The starting design is an antibody Fv set against a largely helical surface of an IS110 family transposase from Burkholderia cenocepacia. All structures and binding effects here are predictions and may be mistaken.

Target: MSQPVFVGIDVAKDSVEVCCSDTSTHAFENTEAEHAKLLRWLRRKTVTLVILEATGGYERACAVALAGAGLPVSVI

Starting design: VH: QVQLQESGPGLVAPSQSLSITCTVSGFSLSLYIVNWVRQPPGKGLEWLGMIYRSGSTTYNSALKSRLSISKDNSKSQVFLKMNSLHTDDTARYYCARIYDLFMDYWGQGTTVTVSS VL: DIVLTQSPASLSASVGETVTITCRASGNVDNILAWYQQKQGKSPQLLVYYASNLADGVPSRFSGSGSGTQYSLKINSLQPDDFGSYYCQHNYDDPLTFGGGTKLEIK

Computed backbone of the complex, before any changes:
């Protein structure tokens, strides 16, 4: 069993920056195809919580992709 | 009450184009990804492509030059177009919704026969 | 592309028997794998997702297992309604692909 992971996501207009409590990091483009790659990457982990910072709407598509798949997403 | 239903032409001549409409209900196309999958008679499933929530698309690379997927969110319809048909394109065509990474609801499919 | 090889391609079994169908991936799919059931003349239906989770309404006599490149679907105590075809599918990377299918026929 992998260790539980807390995930922080910073969404800008064109990019999604991801940092995990297991020290892994990754960057994605802010597109739906890349949100699917992010979802696959997170599903390889035991995710306890995803914190996603609201950025005036740029974050919405990413949040829908992750929360809509049943990941524990909190938008702050 | 999630439902998907395909409607297509039935019989099409080789070299012509195929157009199929997937009408959905019980969910919004602005919130869900929809795929197209086909199944030749007596054979397995072949993924054709998908349309994302935003309307962007990806396609099976072997078929990409002949495929176009589009949608109209206000009509709850997804459209598949395939050009330059061959008899090998004879199949049952399905639309299916993605939830998470997998296809949780499928239409009943529509059979398209490509024959002279 | 990741190729999924199912075996057997077909099998015959009697009501009440237990059967196992396998799906081998050409590369790691890390449990991002589903099983679909297709009854004769019907559309596919999701049975199992993430290798081992049963979809809503699926009887507990179905179970999925496996990891890495090797996955199985087990059907305990076959019922008449279980006959048809079964497909595995991964979405580990692009493109998603299906296995070739396994046809389960009544003996």
């Amino acid at each position: 069993m992998s260790q539980p992971v807390f995930v922080g996501i910073d969404v800008a207009k064109d990019s999604v920056e991801v940092c995990c409590s297991d020290t892994s990091t990754h960057a994605f483009e802010n597109t739906e195809a890349e949100h699917a790659k992010l979802l696959r990457w997170l599903r390889r982990k035991t995710v306890t919580l995803v914190i996603l910072e609201a950025t005036g709407g740029y974050e919405r598509a990413c949040a829908v992709a992750l929360a809509g798949a049943g990941l524990p997403v909190s938008v702050i | 009450q999630v439902q998907l239903q395909e409607s297509g032409p039935g019989l099409v001549a080789p070299s012509q184009s195929l157009s199929i409409t997937c009408t959905v209900s019980g969910f919004s196309l602005s919130l869900y990804i929809v795929n197209w999958v086909r199944q030749p008679p007596g054979k397995g499933l072949e993924w054709l492509g998908m349309i994302y929530r935003s309307g962007s698309t990806t396609y099976n690379s072997a078929l990409k030059s002949r495929l176009s997927i589009s949608k109209d969110n206000s009509k709850s319809q997804v459209f598949l177009k395939m050009n330059s048909l061959h008899t090998d394109d004879t199949a049952r065509y399905y639309c299916a919704r993605i939830y998470d990474l997998f296809m949780d609801y499928w239409g009943q499919g529509t059979t398209v026969t490509v024959s002279s | 592309d990741i190729v999924l090889t199912q075996s057997p391609a077909s099998l015959s079994a009697s009501v009440g028997e237990t059967v196992t169908i396998t799906c081998r991936a050409s590369g790691n799919v890390d449990n991002i794998l589903a099983w679909y059931q297709q009854k004769q003349g019907k559309s596919p239906q999701l049975l199992v997702y993430y290798a081992s989770n049963l979809a809503d309404g699926v009887p507990s006599r179905f179970s999925g297992s496996g990891s890495g490149t090797q996955y199985s679907l087990k059907i305990n105590s076959l019922q008449p309604d279980d006959f048809g075809s079964y497909y595995c599918q991964h979405n580990y990377d692009d493109p998603l692909t299906f296995g070739g299918g396994t046809k389960l026929e009544i003996k």

Residues are numbered sequentially along each chain, not by an antibody scheme. Heavy CDR-H2 gathers around target Glu32, while CDR-H3 lies against target Leu39, Arg40, Arg43 and Ala69. The light chain meets a row of target arginines, Arg40, Arg43 and Arg44.

The first variant is heavy Leu101→Tyr, in CDR-H3, where the leucine rests against target Leu39 and Arg40. In this model, the mutation appears to leave the binder far worse at binding. No reliable pose emerges, so there are no new contacts to read. A rigid phenol ring probably fits poorly where a compact aliphatic side chain sat against the helix.

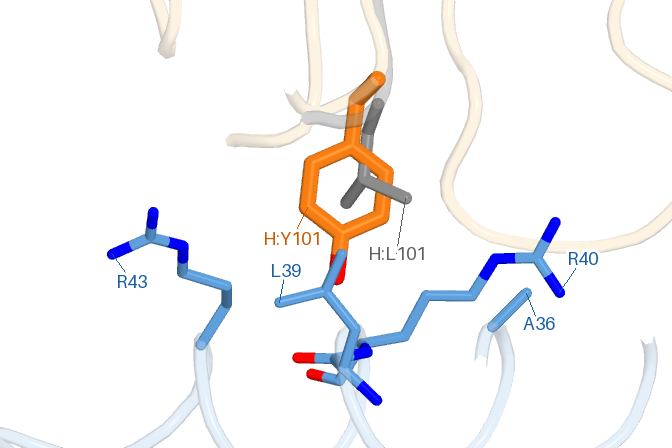
Heavy Leu101→Tyr overlaid on the earlier pose near target Leu39, Arg40 and Arg43, with the old side chain gray, the new one orange and target residues blue. Only one of the repeated predictions is pictured each time, with dashes for its possible hydrogen bonds; some don't hold up in repeat predictions, and the text doesn't count them.

Heavy Arg53→Gln changes a CDR-H2 residue that makes a salt bridge and a backbone hydrogen bond with target Glu32 and leans on Ala65. The variant is predicted to engage the target less strongly than the working design. The glutamine only grazes Glu32, suggesting that arginine's reach, its charge or both are useful here.

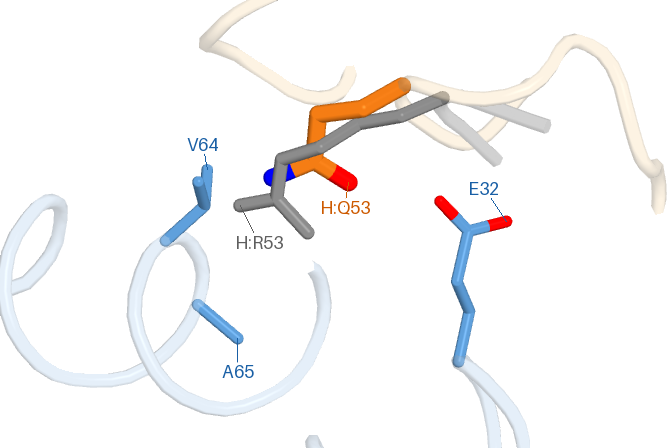
Heavy Arg53→Gln with target Glu32, Val64 and Ala65.

Heavy Asp100→Trp replaces the CDR-H3 carboxylate that pairs with target Arg43 and sits against Ala69. Computed against the working design, the outcome is strongly negative for binding. The complex cannot be placed with confidence. Tryptophan gives up the ion pair, and its bulk may be an added problem.

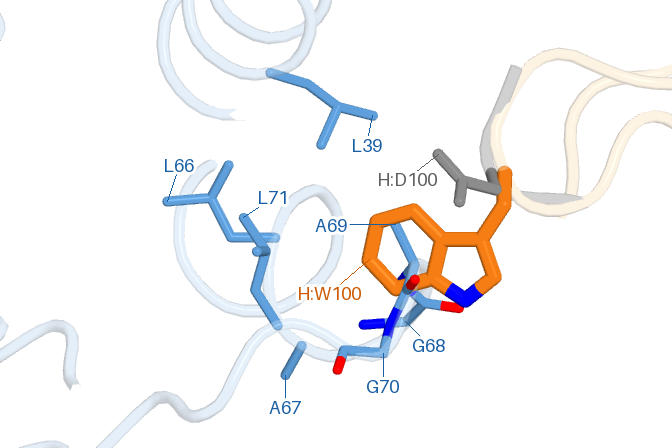
Heavy Asp100→Trp overlaid on the earlier pose, with target Leu39 and the stretch from Leu66 to Leu71.

Next comes heavy Ser54→Asp, at a CDR-H2 serine that has both a backbone and a side-chain hydrogen bond with target Glu32. Predicted binding is greatly diminished, and the model finds no convincing arrangement. The likely cause is repulsion between the new carboxylate and that of Glu32.

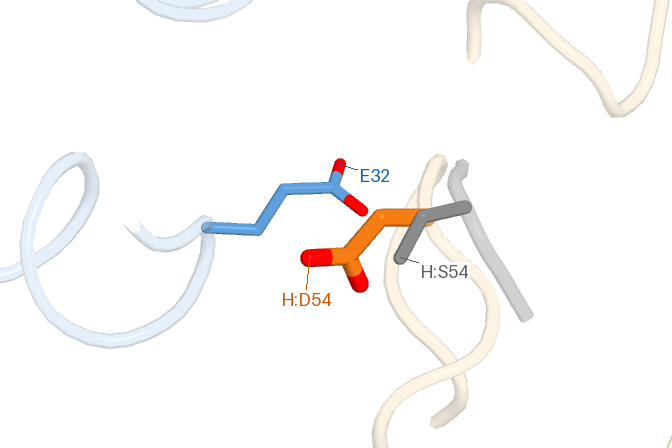
Heavy Ser54→Asp overlaid on the earlier pose beside target Glu32.

Heavy Tyr52→Asn removes the CDR-H2 ring that covers target Glu32 and Ala33. So mutated, the binder is expected to bind much less strongly. Its position on the target becomes uncertain, presumably because a short amide cannot supply the ring's broad packing surface.

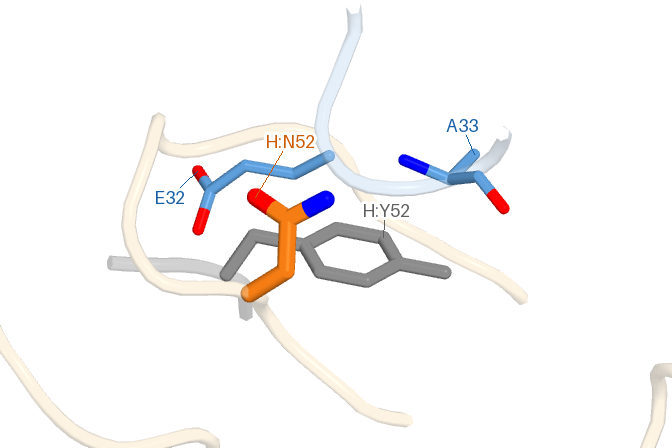
Heavy Tyr52→Asn overlaid on the earlier pose, with target Glu32 and Ala33.

Heavy Tyr52→Glu exchanges the same ring over target Glu32 and Ala33 for an acid. In the model, this leaves the binder much poorer at binding, again without a trustworthy pose. Charge repulsion from Glu32 may contribute, but since neutral asparagine also fares badly, losing the ring is the simpler shared explanation.

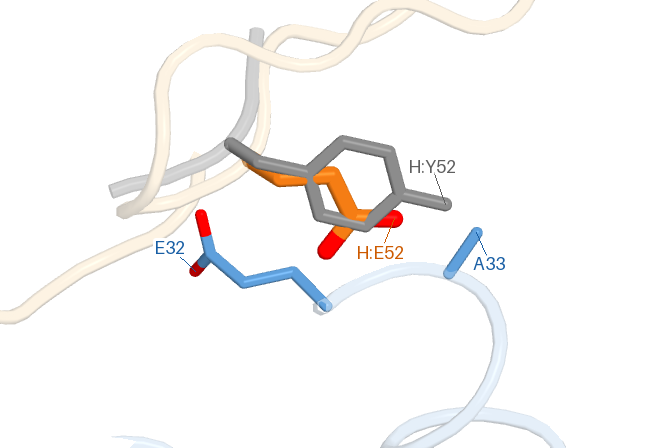
Heavy Tyr52→Glu overlaid on the earlier pose, with target Glu32 and Ala33.

Heavy Asp100→Ala trims the partner of target Arg43 and neighbor of Ala69 to a methyl group. This variant engages the target far less strongly than the working design in the prediction, and no dependable complex forms. Alanine is too small to crowd anything, which points to the missing carboxylate as the cost it shares with tryptophan.

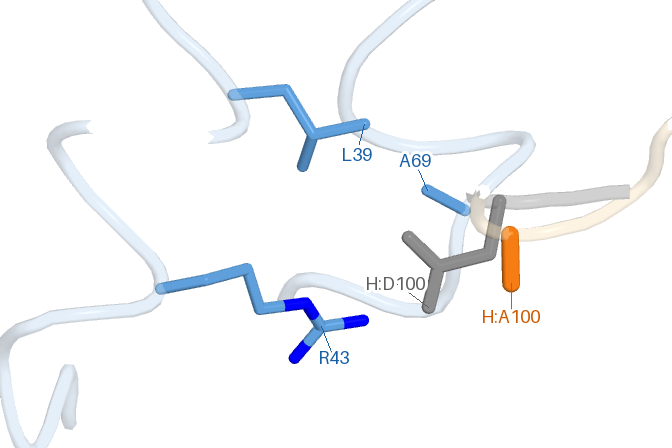
Heavy Asp100→Ala overlaid on the earlier pose, with target Leu39, Arg43 and Ala69.

Heavy Met103→Phe alters a CDR-H3 residue that has no consistent contact with the target. The computed outcome is positive for binding, and this variant becomes the working design. The phenylalanine makes no lasting target contact either, and light Ile32 loses its packing against target Arg40, so the contacts do not explain the gain. The ring might steady the base of the loop, but that is conjecture.

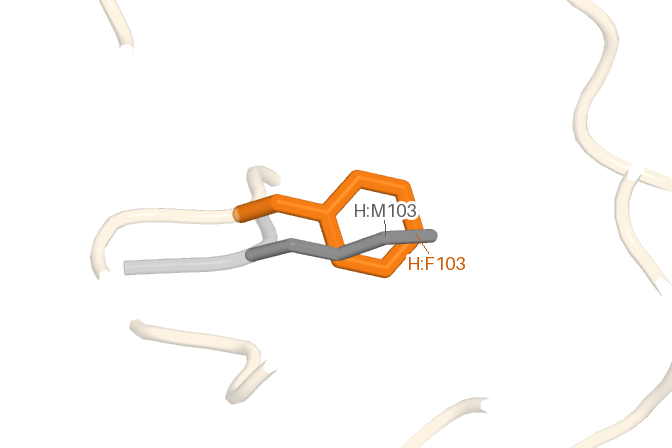
Heavy Met103→Phe, with no target residue close enough to draw.

On that background, light Asp94→Val replaces the CDR-L3 acid that forms a salt bridge with target Arg40. Modelled binding is sharply reduced, and the placement of the Fv is unreliable. Valine offers the guanidinium neither charge nor a hydrogen-bond acceptor, which probably accounts for the loss.

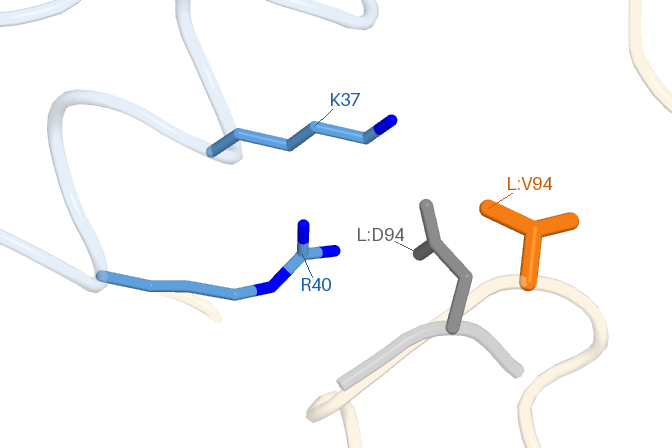
Light Asp94→Val with target Lys37 and Arg40.

Heavy Arg53→His returns to an arginine that, in the working design, keeps its backbone hydrogen bond with target Glu32 and lies against Val64, without the earlier salt bridge. With this mutation, the binder is predicted to bind far less strongly. Histidine touches Val64 and Ala65 but drops the bond to Glu32, and heavy Tyr52 loses target Ala33. New packing of heavy Asp100 on target Arg43 and light Ile32 on target Arg40 evidently does not compensate. Like glutamine, histidine seems to loosen the loop's hold on Glu32.

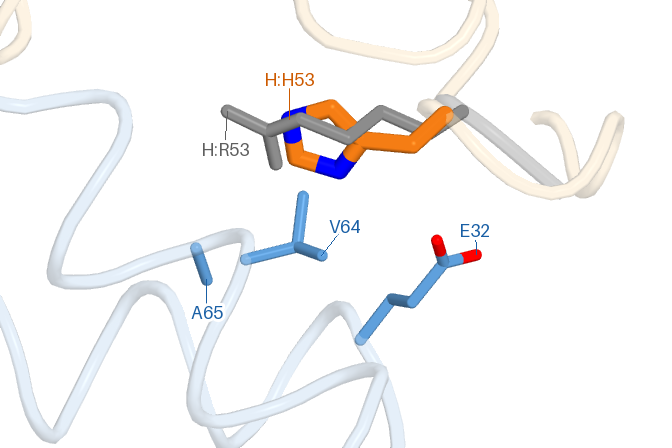
Heavy Arg53→His with target Glu32, Val64 and Ala65.

Light Asp94→Tyr puts an aromatic ring in place of the acid paired with target Arg40. In this model, the binder appears far worse at binding and settles into no clear pose. Tyrosine can stack against arginine, but here that apparently cannot replace an ion pair.

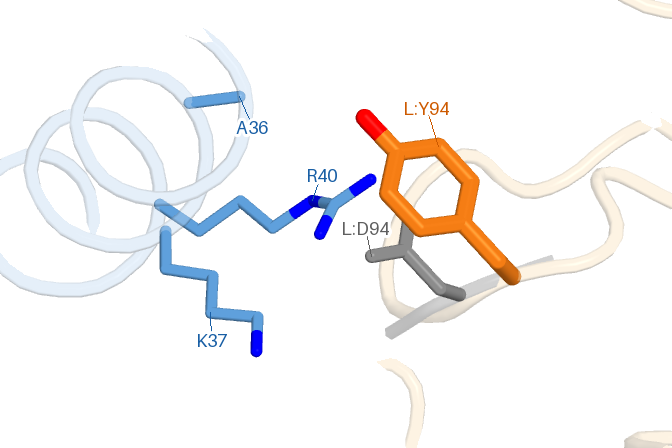
Light Asp94→Tyr overlaid on the earlier pose, with target Ala36, Lys37 and Arg40.

Heavy Leu101→Arg swaps the leucine nestled against target Leu39 and Arg40 for a long, charged side chain. The variant's predicted engagement is much weaker than the working design's, and its docking is uncertain. A positive charge is probably unwelcome beside target Arg40 and Arg43. Taken with tyrosine, the result also suggests that this spot resists larger, more polar residues.

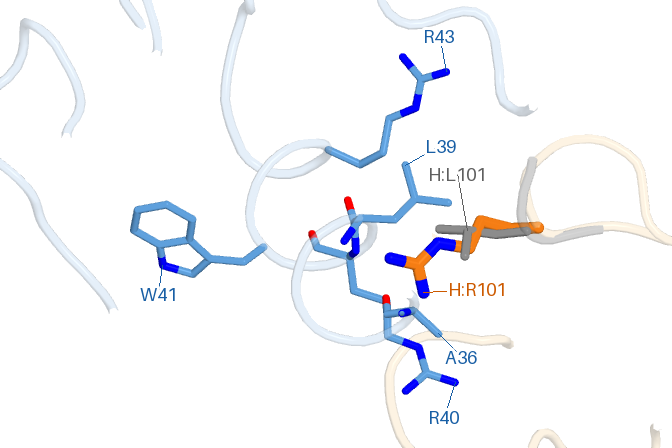
Heavy Leu101→Arg overlaid on the earlier pose, with target Ala36, Leu39, Arg40, Trp41 and Arg43.

Light Asp94→Thr substitutes a small hydroxyl-bearing residue at the salt bridge to target Arg40. Against the working design, the computed effect on binding is heavily negative. Threonine holds no persistent target contact, although heavy Arg53 picks up target Ala65 and light Ile32 regains target Arg40. Hydrophobic, aromatic and polar replacements all fall short, so the negative charge looks like the important feature.

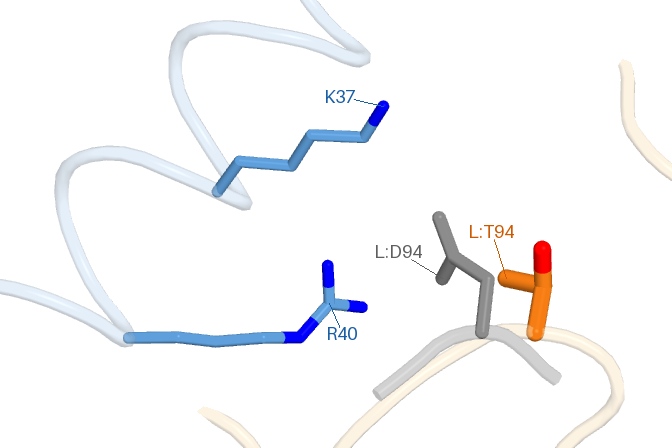
Light Asp94→Thr with target Lys37 and Arg40.

Heavy Ser54→Leu places a hydrophobic side chain where serine makes its two kinds of hydrogen bond with target Glu32. Predicted binding is greatly enhanced, and the mutation joins heavy Phe103 in the working design. Leucine keeps the backbone bond and packs against Glu32, while heavy Ser56 gains its own backbone bond and packing with that residue. The serine hydroxyl at 54 is therefore dispensable in the model. Leucine plausibly covers the glutamate's aliphatic stem and seats the loop more closely, without the like charge that aspartate brings.

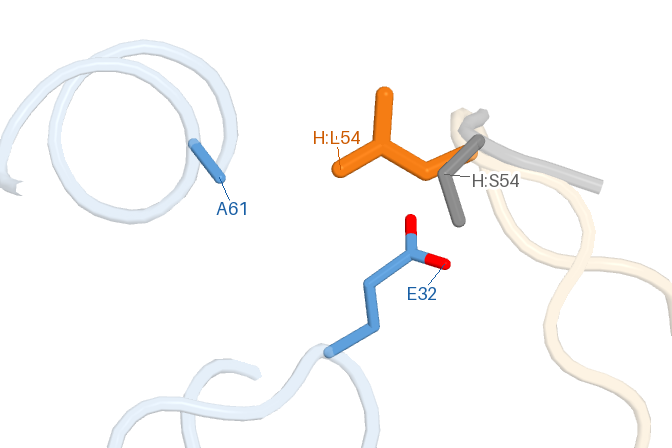
Heavy Ser54→Leu with target Glu32 and Ala61.

Heavy Asp100→Ser puts a hydroxyl where the carboxylate pairs with target Arg43, next to Ala69. Mutated this way, the binder is expected to bind far more weakly than the working design. Serine still hydrogen-bonds to Arg43 and touches Ala69. Elsewhere, light Ile32 regains target Arg40 and heavy Ser56 loses its packing on target Glu32. A neutral hydrogen bond seems a poor substitute for the salt bridge, consistent with the alanine and tryptophan results.

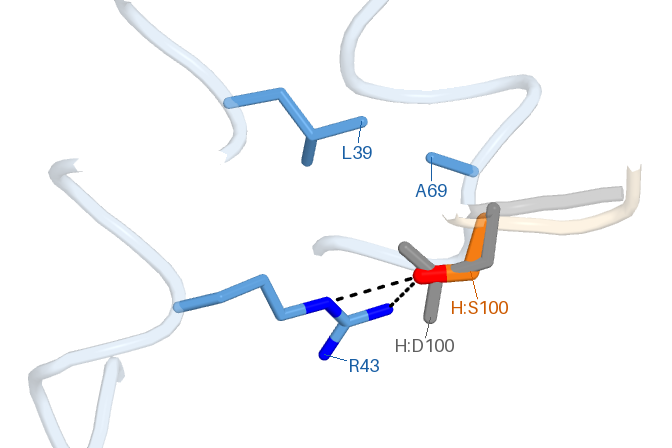
Heavy Asp100→Ser with target Leu39, Arg43 and Ala69.

The best design overall carries heavy Ser54→Leu + heavy Met103→Phe. It is predicted to bind far better than the starting design, with a confidently modelled interface.

Final design: VH: QVQLQESGPGLVAPSQSLSITCTVSGFSLSLYIVNWVRQPPGKGLEWLGMIYRLGSTTYNSALKSRLSISKDNSKSQVFLKMNSLHTDDTARYYCARIYDLFFDYWGQGTTVTVSS VL: DIVLTQSPASLSASVGETVTITCRASGNVDNILAWYQQKQGKSPQLLVYYASNLADGVPSRFSGSGSGTQYSLKINSLQPDDFGSYYCQHNYDDPLTFGGGTKLEIK

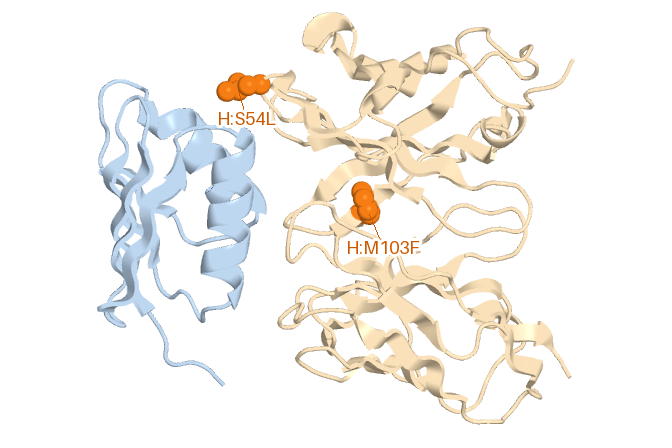
The final complex, with the target pale blue, the binder pale orange and the side chains of heavy Leu54 and Phe103 as orange spheres.

The predictions favor a binder that meets the target's arginines with acids: heavy Asp100 for Arg43 and light Asp94 for Arg40. No neutral replacement tried is tolerated at either position. They also favor compact, hydrophobic heavy Leu101 against target Leu39, Arg40 and Arg43, rather than a tyrosine or arginine. Light Tyr50 and Asn91 add hydrogen bonds to target Arg43 and Arg40 respectively, while heavy Tyr99 touches target Ala69 and light Asp30 touches target Arg44, though none of these binder positions is varied here.

Around target Glu32, the predictions favor close packing and backbone hydrogen bonds, with an aromatic ring at heavy 52, arginine at 53 and leucine at 54, supported by heavy Ser56. Acids at heavy 52 or 54 and shorter side chains at 52 or 53 are best avoided. Away from the contact surface, phenylalanine is preferred to methionine at heavy 103, for reasons the interface does not reveal.